Recognition of a copper chaperone by a nanobody

The target is a copper chaperone from Sinomicrobium.

Target sequence: MKKEIPAIVEIFRTDITDPVRADICALVLSRHFPHAGIDFDLEDTDHILRIEDSDIDPEGIISVLKSMGITGDLL

Starting nanobody, numbered sequentially along the chain: QVQLQESGGGLVQAGGSLRLSCAASGSDASLLFVTWYRQAPGKQREWVATMVLDNLTYYASSVEGRFTLSRDNAKNTVYLQMNSLKPEDTAVYYCNLFYKSKDYWGQGTQVTVSS

The two are predicted to dock like this:
Amino acid sequence: MKKEIPAIVEIFRTDITDPVRADICALVLSRHFPHAGIDFDLEDTDHILRIEDSDIDPEGIISVLKSMGITGDLL
Amino acid sequence: QVQLQESGGGLVQAGGSLRLSCAASGSDASLLFVTWYRQAPGKQREWVATMVLDNLTYYASSVEGRFTLSRDNAKNTVYLQMNSLKPEDTAVYYCNLFYKSKDYWGQGTQVTVSS
């Protein structure tokens, strides 16, 4: 049975252009935010990171990105 | 400017071991996102392993259990320990650093595994 969970979506611009780097970044983010849905759209010129969760801390997301040397901005 | 230098490649018999080094020099280079790739003749470049932060490591399934990443922060160097080498591991190995929105690559180091 599918559980109804209210979701918030936040969109970030990143400097990630490589699919391998995106996959690794998603794994690291999942360690910090284990319930989050994490998707990249690298075709977009902003190299979009999409986070979906019941609650999102945008500063926390940006801090994790920064610890990996990745630039992220909330859109 | 950041410069990367790979070393430690060579000729080794199957079952043997090699340790590759990726040393960073130049300005204020932090080795926070370092990836090893390899490319055999006539094949596309293949992801091998990635070290993120100081201690998070990820490996391609073909090398997991045989290859181990480590680092020496005093030398600003990341190592790829390659054990139980197989002829299929024969390739030029490249180190990549992602730093300040740019990719930095070394020139590569040849690994040849003979049977």

All structures and changes in binding described here are computed predictions, not measurements.

The first candidate changes F to H at position 33, in the nanobody's CDR1, and scores far below the starting design. F33 lies against the target's R21, I24, M68 and I70, whereas the histidine variant cannot be placed on the target with confidence. Histidine keeps a flat ring but is smaller and more polar, which probably suits these largely nonpolar neighbours poorly.

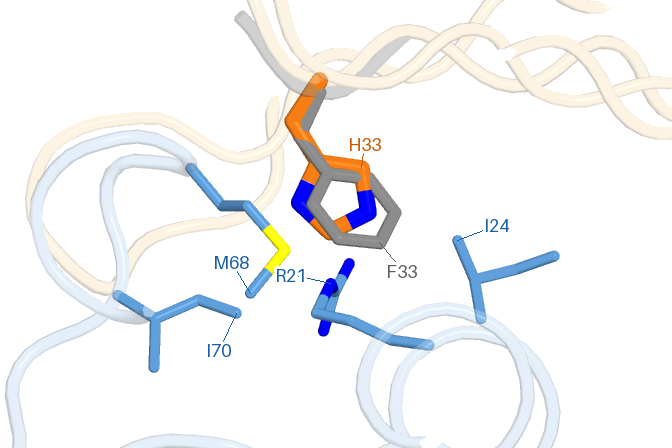
F to H at position 33, laid onto the earlier pose, with the old side chain gray, the new one orange and target residues R21, I24, M68 and I70 blue. The close-ups each come from a single predicted structure, whose polar contacts are dashed; the description keeps to bonds found in a majority of the models.

With F to V at position 33, the modelled interaction becomes much weaker. No reliable binding arrangement emerges. Valine is hydrophobic, but it is short and branched and probably cannot span the target residues that phenylalanine reaches. Together, the two substitutions suggest that size and shape matter here along with nonpolar character. The starting design remains the current lead.

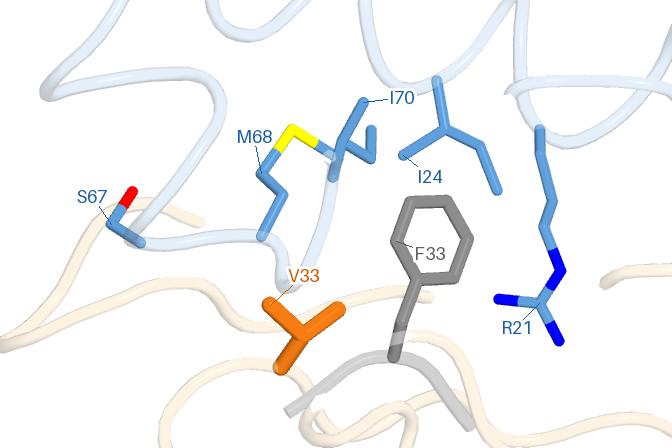
F to V at position 33, with target residues R21, I24, S67, M68 and I70.

Two CDR2 substitutions, L to M at position 56 and Y to H at position 58, give a candidate that is expected to be a much weaker binder. In the current lead, L56 only grazes the target's V28 and R31, while Y58 rests on its I24 and L27. The variant's placement is uncertain. A smaller, more polar ring may cover that hydrophobic helix surface less well, although the methionine could also contribute.

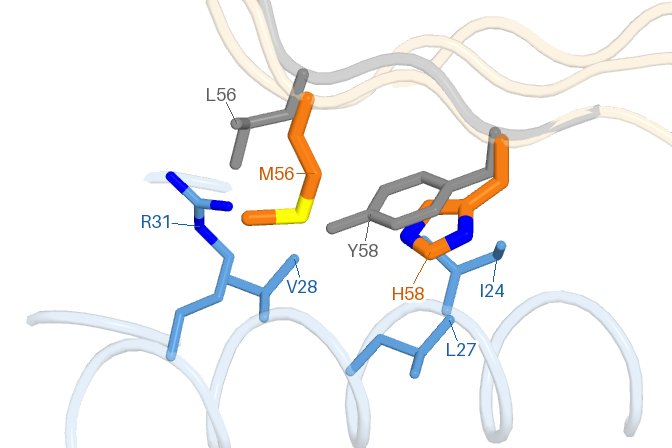
Y to H at position 58 and L to M at position 56, laid onto the earlier pose, with target residues I24, L27, V28 and R31.

Combining V to A at position 52 with N to D at position 96 is expected to hurt greatly. V52, in CDR2, contacts the target's M68, and N96, in CDR3, lies at the fringe of its R21. Alanine removes nonpolar bulk, while aspartate adds a charge that could pair with arginine but is costly to bury. With no dependable model of the complex, the two effects cannot be separated.

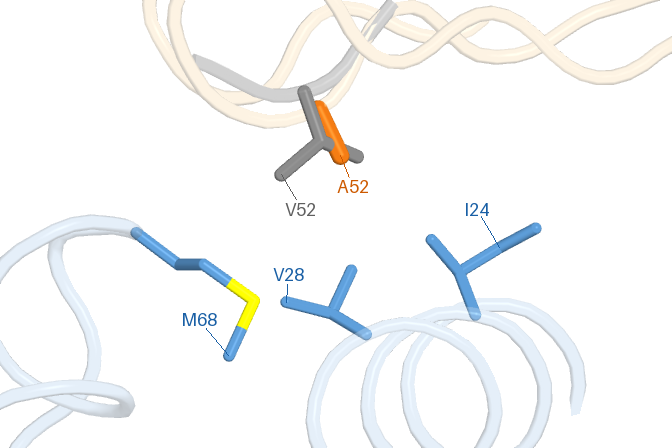
V to A at position 52, laid onto the earlier pose, with target residues I24, V28 and M68.

A candidate with L to F at position 32 and Y to L at position 58 scores far below the current lead. L32, in CDR1, just brushes the target's S67, M68 and G69, and neither new residue can be located reliably. Phenylalanine may crowd that edge, or leucine may be a poor replacement for the broad tyrosine ring over the target's I24 and L27.

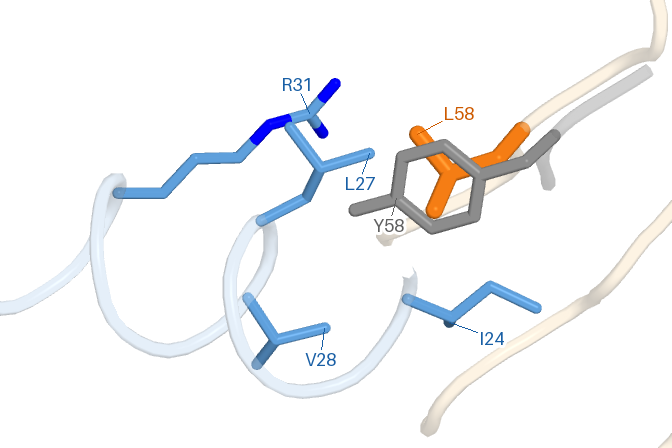
Y to L at position 58, with target residues I24, L27, V28 and R31.

The modelled interaction weakens sharply with L to Q at position 56 and D to E at position 103. D103, in CDR3, forms a salt bridge with the target's R21, and the variant has no well-defined position on the target. Glutamate preserves the charge, but its extra carbon could misalign the pair. Glutamine, meanwhile, puts a polar group near the target's V28. Either could be responsible.

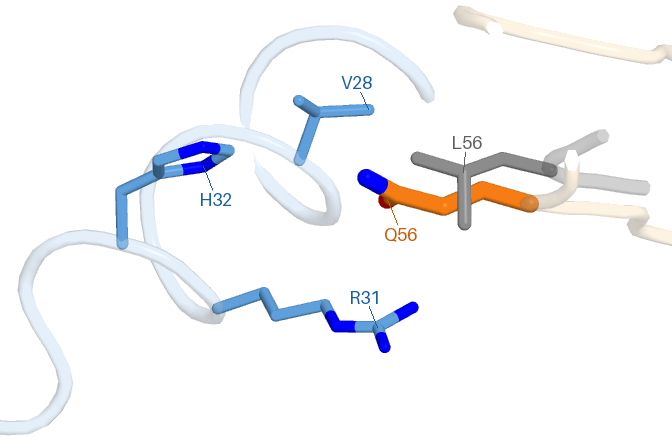
L to Q at position 56, with target residues V28, R31 and H32.

Changing F to D at position 98 and S to H at position 101, both in CDR3, is expected to produce a much weaker binder. F98 lies against the target's D15 and R21, and S101 hydrogen-bonds to that same D15. The variant does not dock convincingly. It plausibly suffers from a negative charge beside the target's aspartate, from the lost ring, or from a bulky replacement for the small serine.

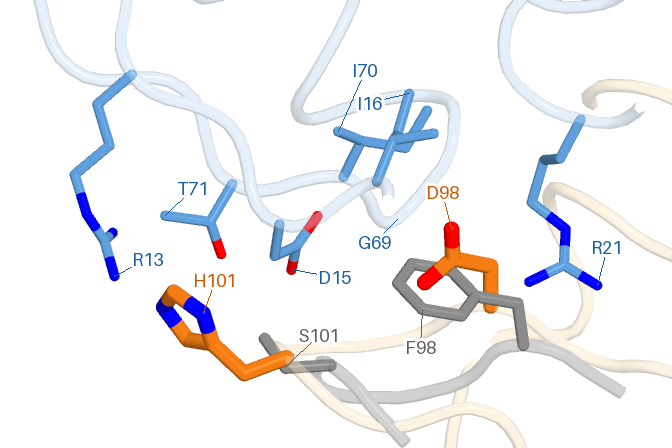
F to D at position 98 and S to H at position 101, with target residues R13, D15, I16, R21, G69, I70 and T71.

The substitution of L to K at position 32 scores above the starting design. Leucine skims the target's S67, M68 and G69, and lysine retains only a light touch on S67, so its direct contacts do not explain the gain. A flexible, charged side chain may simply be more comfortable at this rim of the interface. K32 is carried forward, and this candidate becomes the current lead.

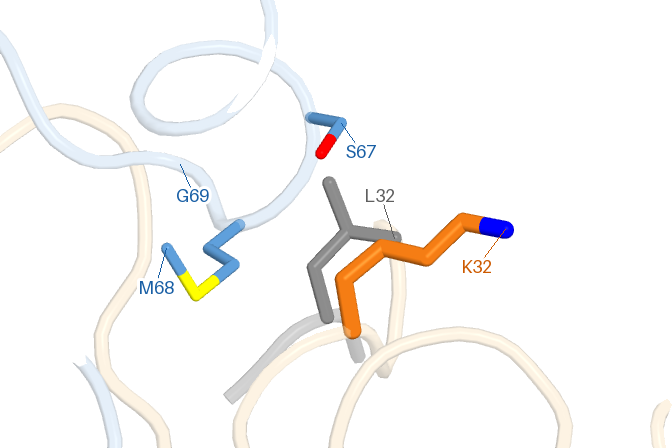
L to K at position 32, with target residues S67, M68 and G69.

Changing Y to F at position 58 is expected to hurt. The phenylalanine keeps tyrosine's contacts with the target's I24 and L27 and adds V28, but the nanobody's nearby L56 loses its contact with the target's R31. The missing hydroxyl has no identified hydrogen bond to the target, so the cost may come from a shift in how CDR2 sits on the helix. Y58 stays.

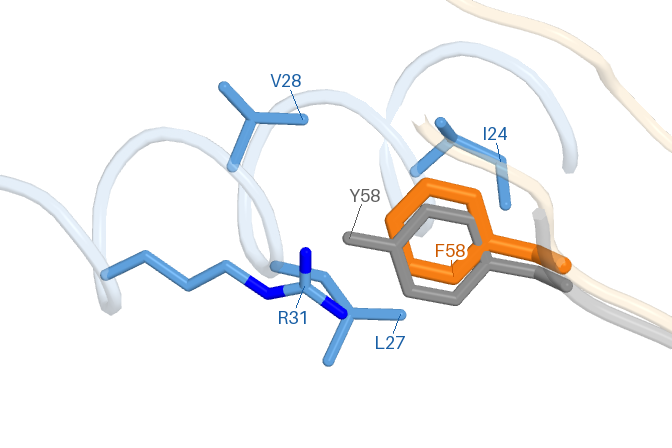
Y to F at position 58, with target residues I24, L27, V28 and R31.

With V to M at position 52 and D to W at position 103, the candidate scores far below the current lead. In that lead, V52 fits against the target's I24 and M68, and D103 pairs with its R21. The variant's binding geometry is unresolved. Tryptophan cannot make the salt bridge, and methionine may be too long for the space valine fills, so there are two plausible causes.

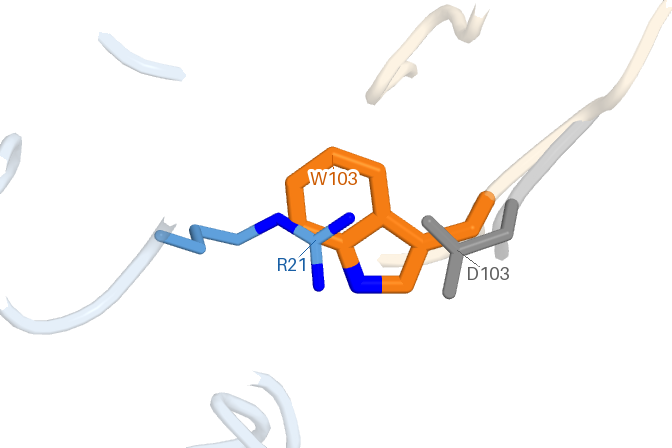
D to W at position 103, laid onto the earlier pose, with target residue R21.

The pair F to I at position 33 and F to R at position 98 makes the modelled interaction much weaker. Both rings contact the target's R21 and I70 in the current lead, with F33 also covering I24 and M68, and F98 reaching D15 and G69. No trustworthy complex is predicted without them. Isoleucine may share valine's shortcomings at position 33, while the new arginine would sit near the like charge of the target's R21.

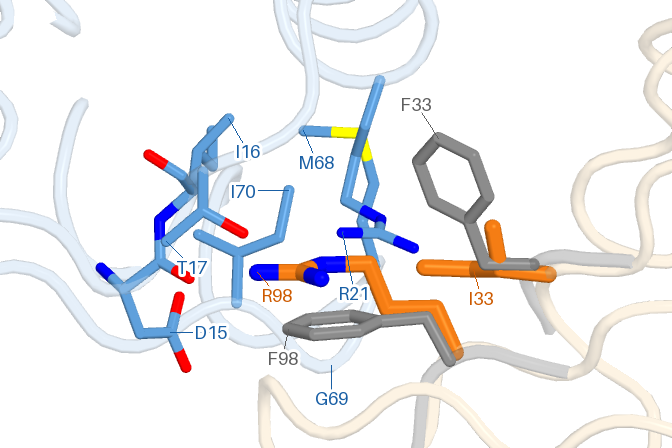
F to I at position 33 and F to R at position 98, laid onto the earlier pose, with target residues D15, I16, T17, R21, M68, G69 and I70.

A candidate carrying L to G at position 53 and F to W at position 98 is expected to be a stronger binder. In CDR2, L53 contacts the target's S67 and M68, whereas glycine only grazes S67. Tryptophan keeps phenylalanine's contacts with the target's D15 and R21 but gives up G69 and I70, and the nanobody's L56 settles against the target's V28. The larger ring may stack better on arginine, or glycine may let CDR2 relax, but neither substitution can be credited alone. Both pass into the current lead.

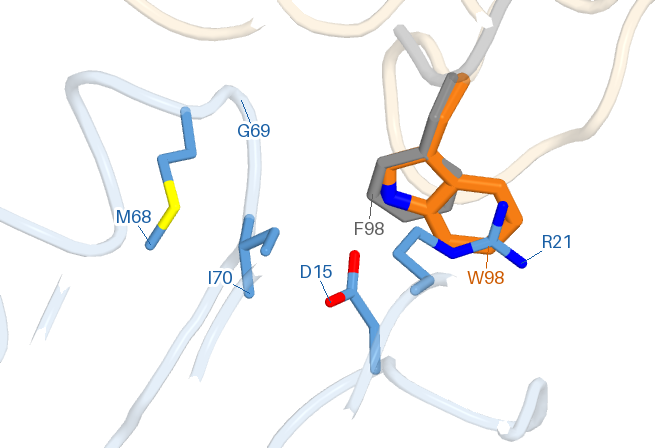
F to W at position 98, with target residues D15, R21, M68, G69 and I70.

Making T to S at position 50 together with S to D at position 101 is expected to hurt badly. T50, in CDR2, touches the target's I24, and S101 hydrogen-bonds to its D15. The variant cannot be positioned with any certainty. Serine at position 50 removes just a methyl group, whereas aspartate at position 101 sets one negative charge against another, which makes it the likelier cause.

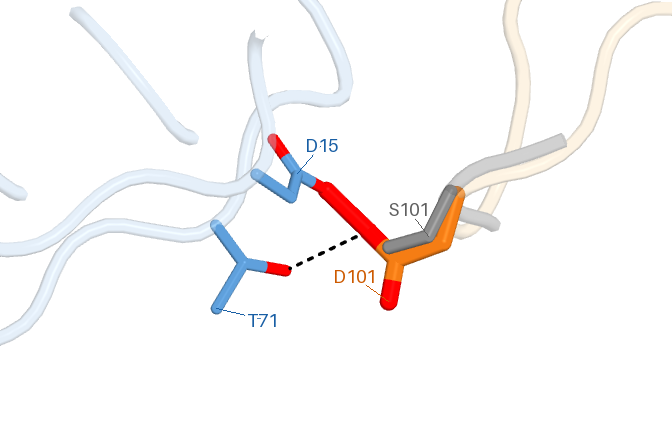
S to D at position 101, with target residues D15 and T71.

On its own, T to H at position 50 scores far below the current lead. Threonine sits against the target's I24, a residue that the nanobody's F33, W47 and Y58 also contact. The histidine variant yields no credible arrangement, probably because this crowded spot has little room for a polar ring.

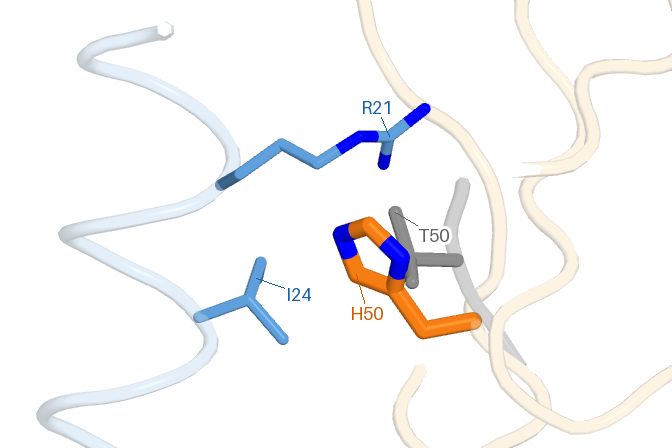
T to H at position 50, with target residues R21 and I24.

The modelled interaction gets stronger with T to S at position 50 alone. Serine makes only slight contact with the target's I24, and the nanobody's V52 loses its contact there, but K32 gains one with the target's G69. Removing a methyl group may let the surfaces settle together differently. S50 joins the current lead. This result also isolates the aspartate at position 101 as the damaging change in the earlier pair, since it is the only difference between the two candidates.

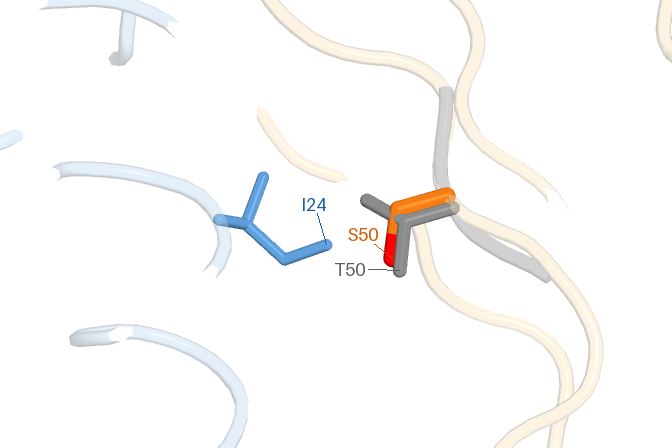
T to S at position 50, with target residue I24.

Substituting K to N at position 32 and F to Y at position 33 is expected to give a much weaker binder. K32 now lies along the target's M68 and G69, beside the patch that F33 covers. The variant's contacts cannot be assigned reliably. Tyrosine may force a hydroxyl into a snug, mostly nonpolar site, and asparagine lacks lysine's reach, but their contributions are not separated.

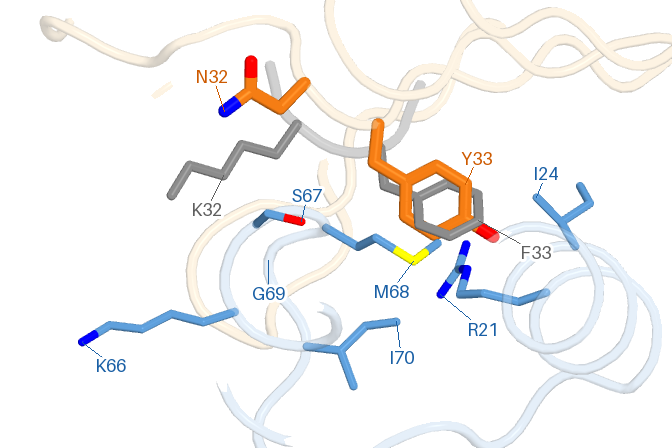
F to Y at position 33 and K to N at position 32, with target residues R21, I24, K66, S67, M68, G69 and I70.

A candidate with K to Q at position 32 and W to K at position 98 scores below the current lead. Q32 keeps the contacts with the target's M68 and G69 and hydrogen-bonds to the backbone of its K66. K98 trades tryptophan's packing against the target's D15 and R21 for a salt bridge to D15 and contacts with G69 and I70. The nanobody's N96 gains a hydrogen bond to the target's R21. Its S101 stops packing against D15, but forms a backbone-to-backbone hydrogen bond with the target's G69 and another hydrogen bond with T71. These polar bonds must compete with water, and they may not repay the loss of a broad aromatic surface, although the glutamine's share is unknown.

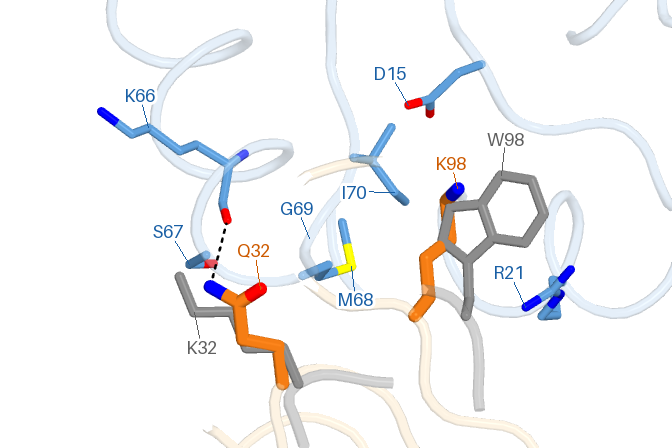
W to K at position 98 and K to Q at position 32, with target residues D15, R21, K66, S67, M68, G69 and I70.

Changing W to G at position 98 is expected to hurt severely. Glycine has no side chain to lay against the target's D15 and R21, and no stable placement is predicted. The lost surface, perhaps together with a more flexible CDR3, probably accounts for the drop. W98 is retained.

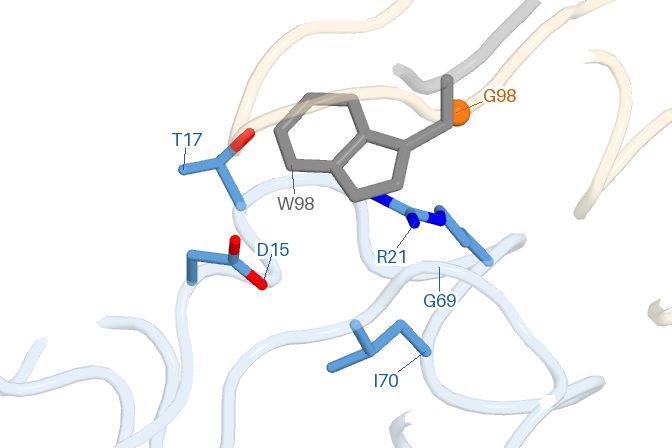
W to G at position 98, with target residues D15, T17, R21, G69 and I70.

The best design overall combines L to K at position 32, T to S at position 50, L to G at position 53 and F to W at position 98. It scores far above the starting design, and its interface is predicted with confidence.

Final nanobody: QVQLQESGGGLVQAGGSLRLSCAASGSDASLKFVTWYRQAPGKQREWVASMVGDNLTYYASSVEGRFTLSRDNAKNTVYLQMNSLKPEDTAVYYCNLWYKSKDYWGQGTQVTVSS

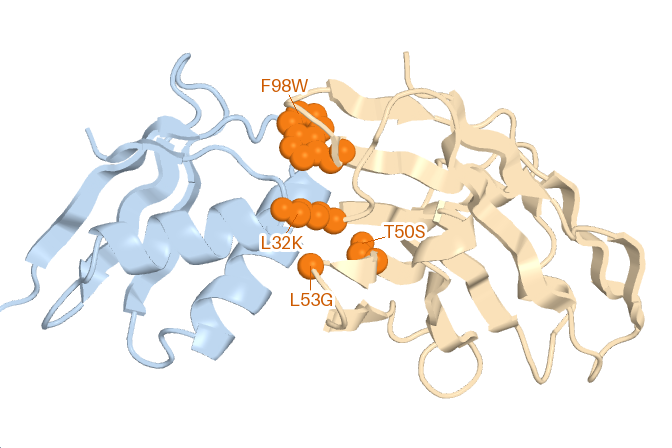
The whole final complex, with the target pale blue, the nanobody pale orange and the side chains that differ from the start as orange spheres.

For this target, the predictions favor nonpolar cover for the helical surface formed by V20, I24, L27, V28 and M68. On the nanobody, that means phenylalanine at position 33, tyrosine at 58, the untested framework tryptophan at 47, and the aliphatic V52 and L56. Histidine or valine at 33 is strongly disfavored, and even phenylalanine at 58 carries a cost. Position 50 does best with a small serine and poorly with histidine. At the rim, lysine is preferred to leucine at 32, and glycine is accepted at 53, at least alongside W98.

Around the target's D15 and R21, the predictions favor a large aromatic residue at nanobody position 98, a small neutral hydrogen-bond donor at 101, and aspartate at 103 for the salt bridge, although D103 is replaced only in paired substitutions. They argue against placing a negative charge beside the target's D15, stripping the side chain from position 98, or giving up aromatic packing on the assumption that extra polar bonds will compensate.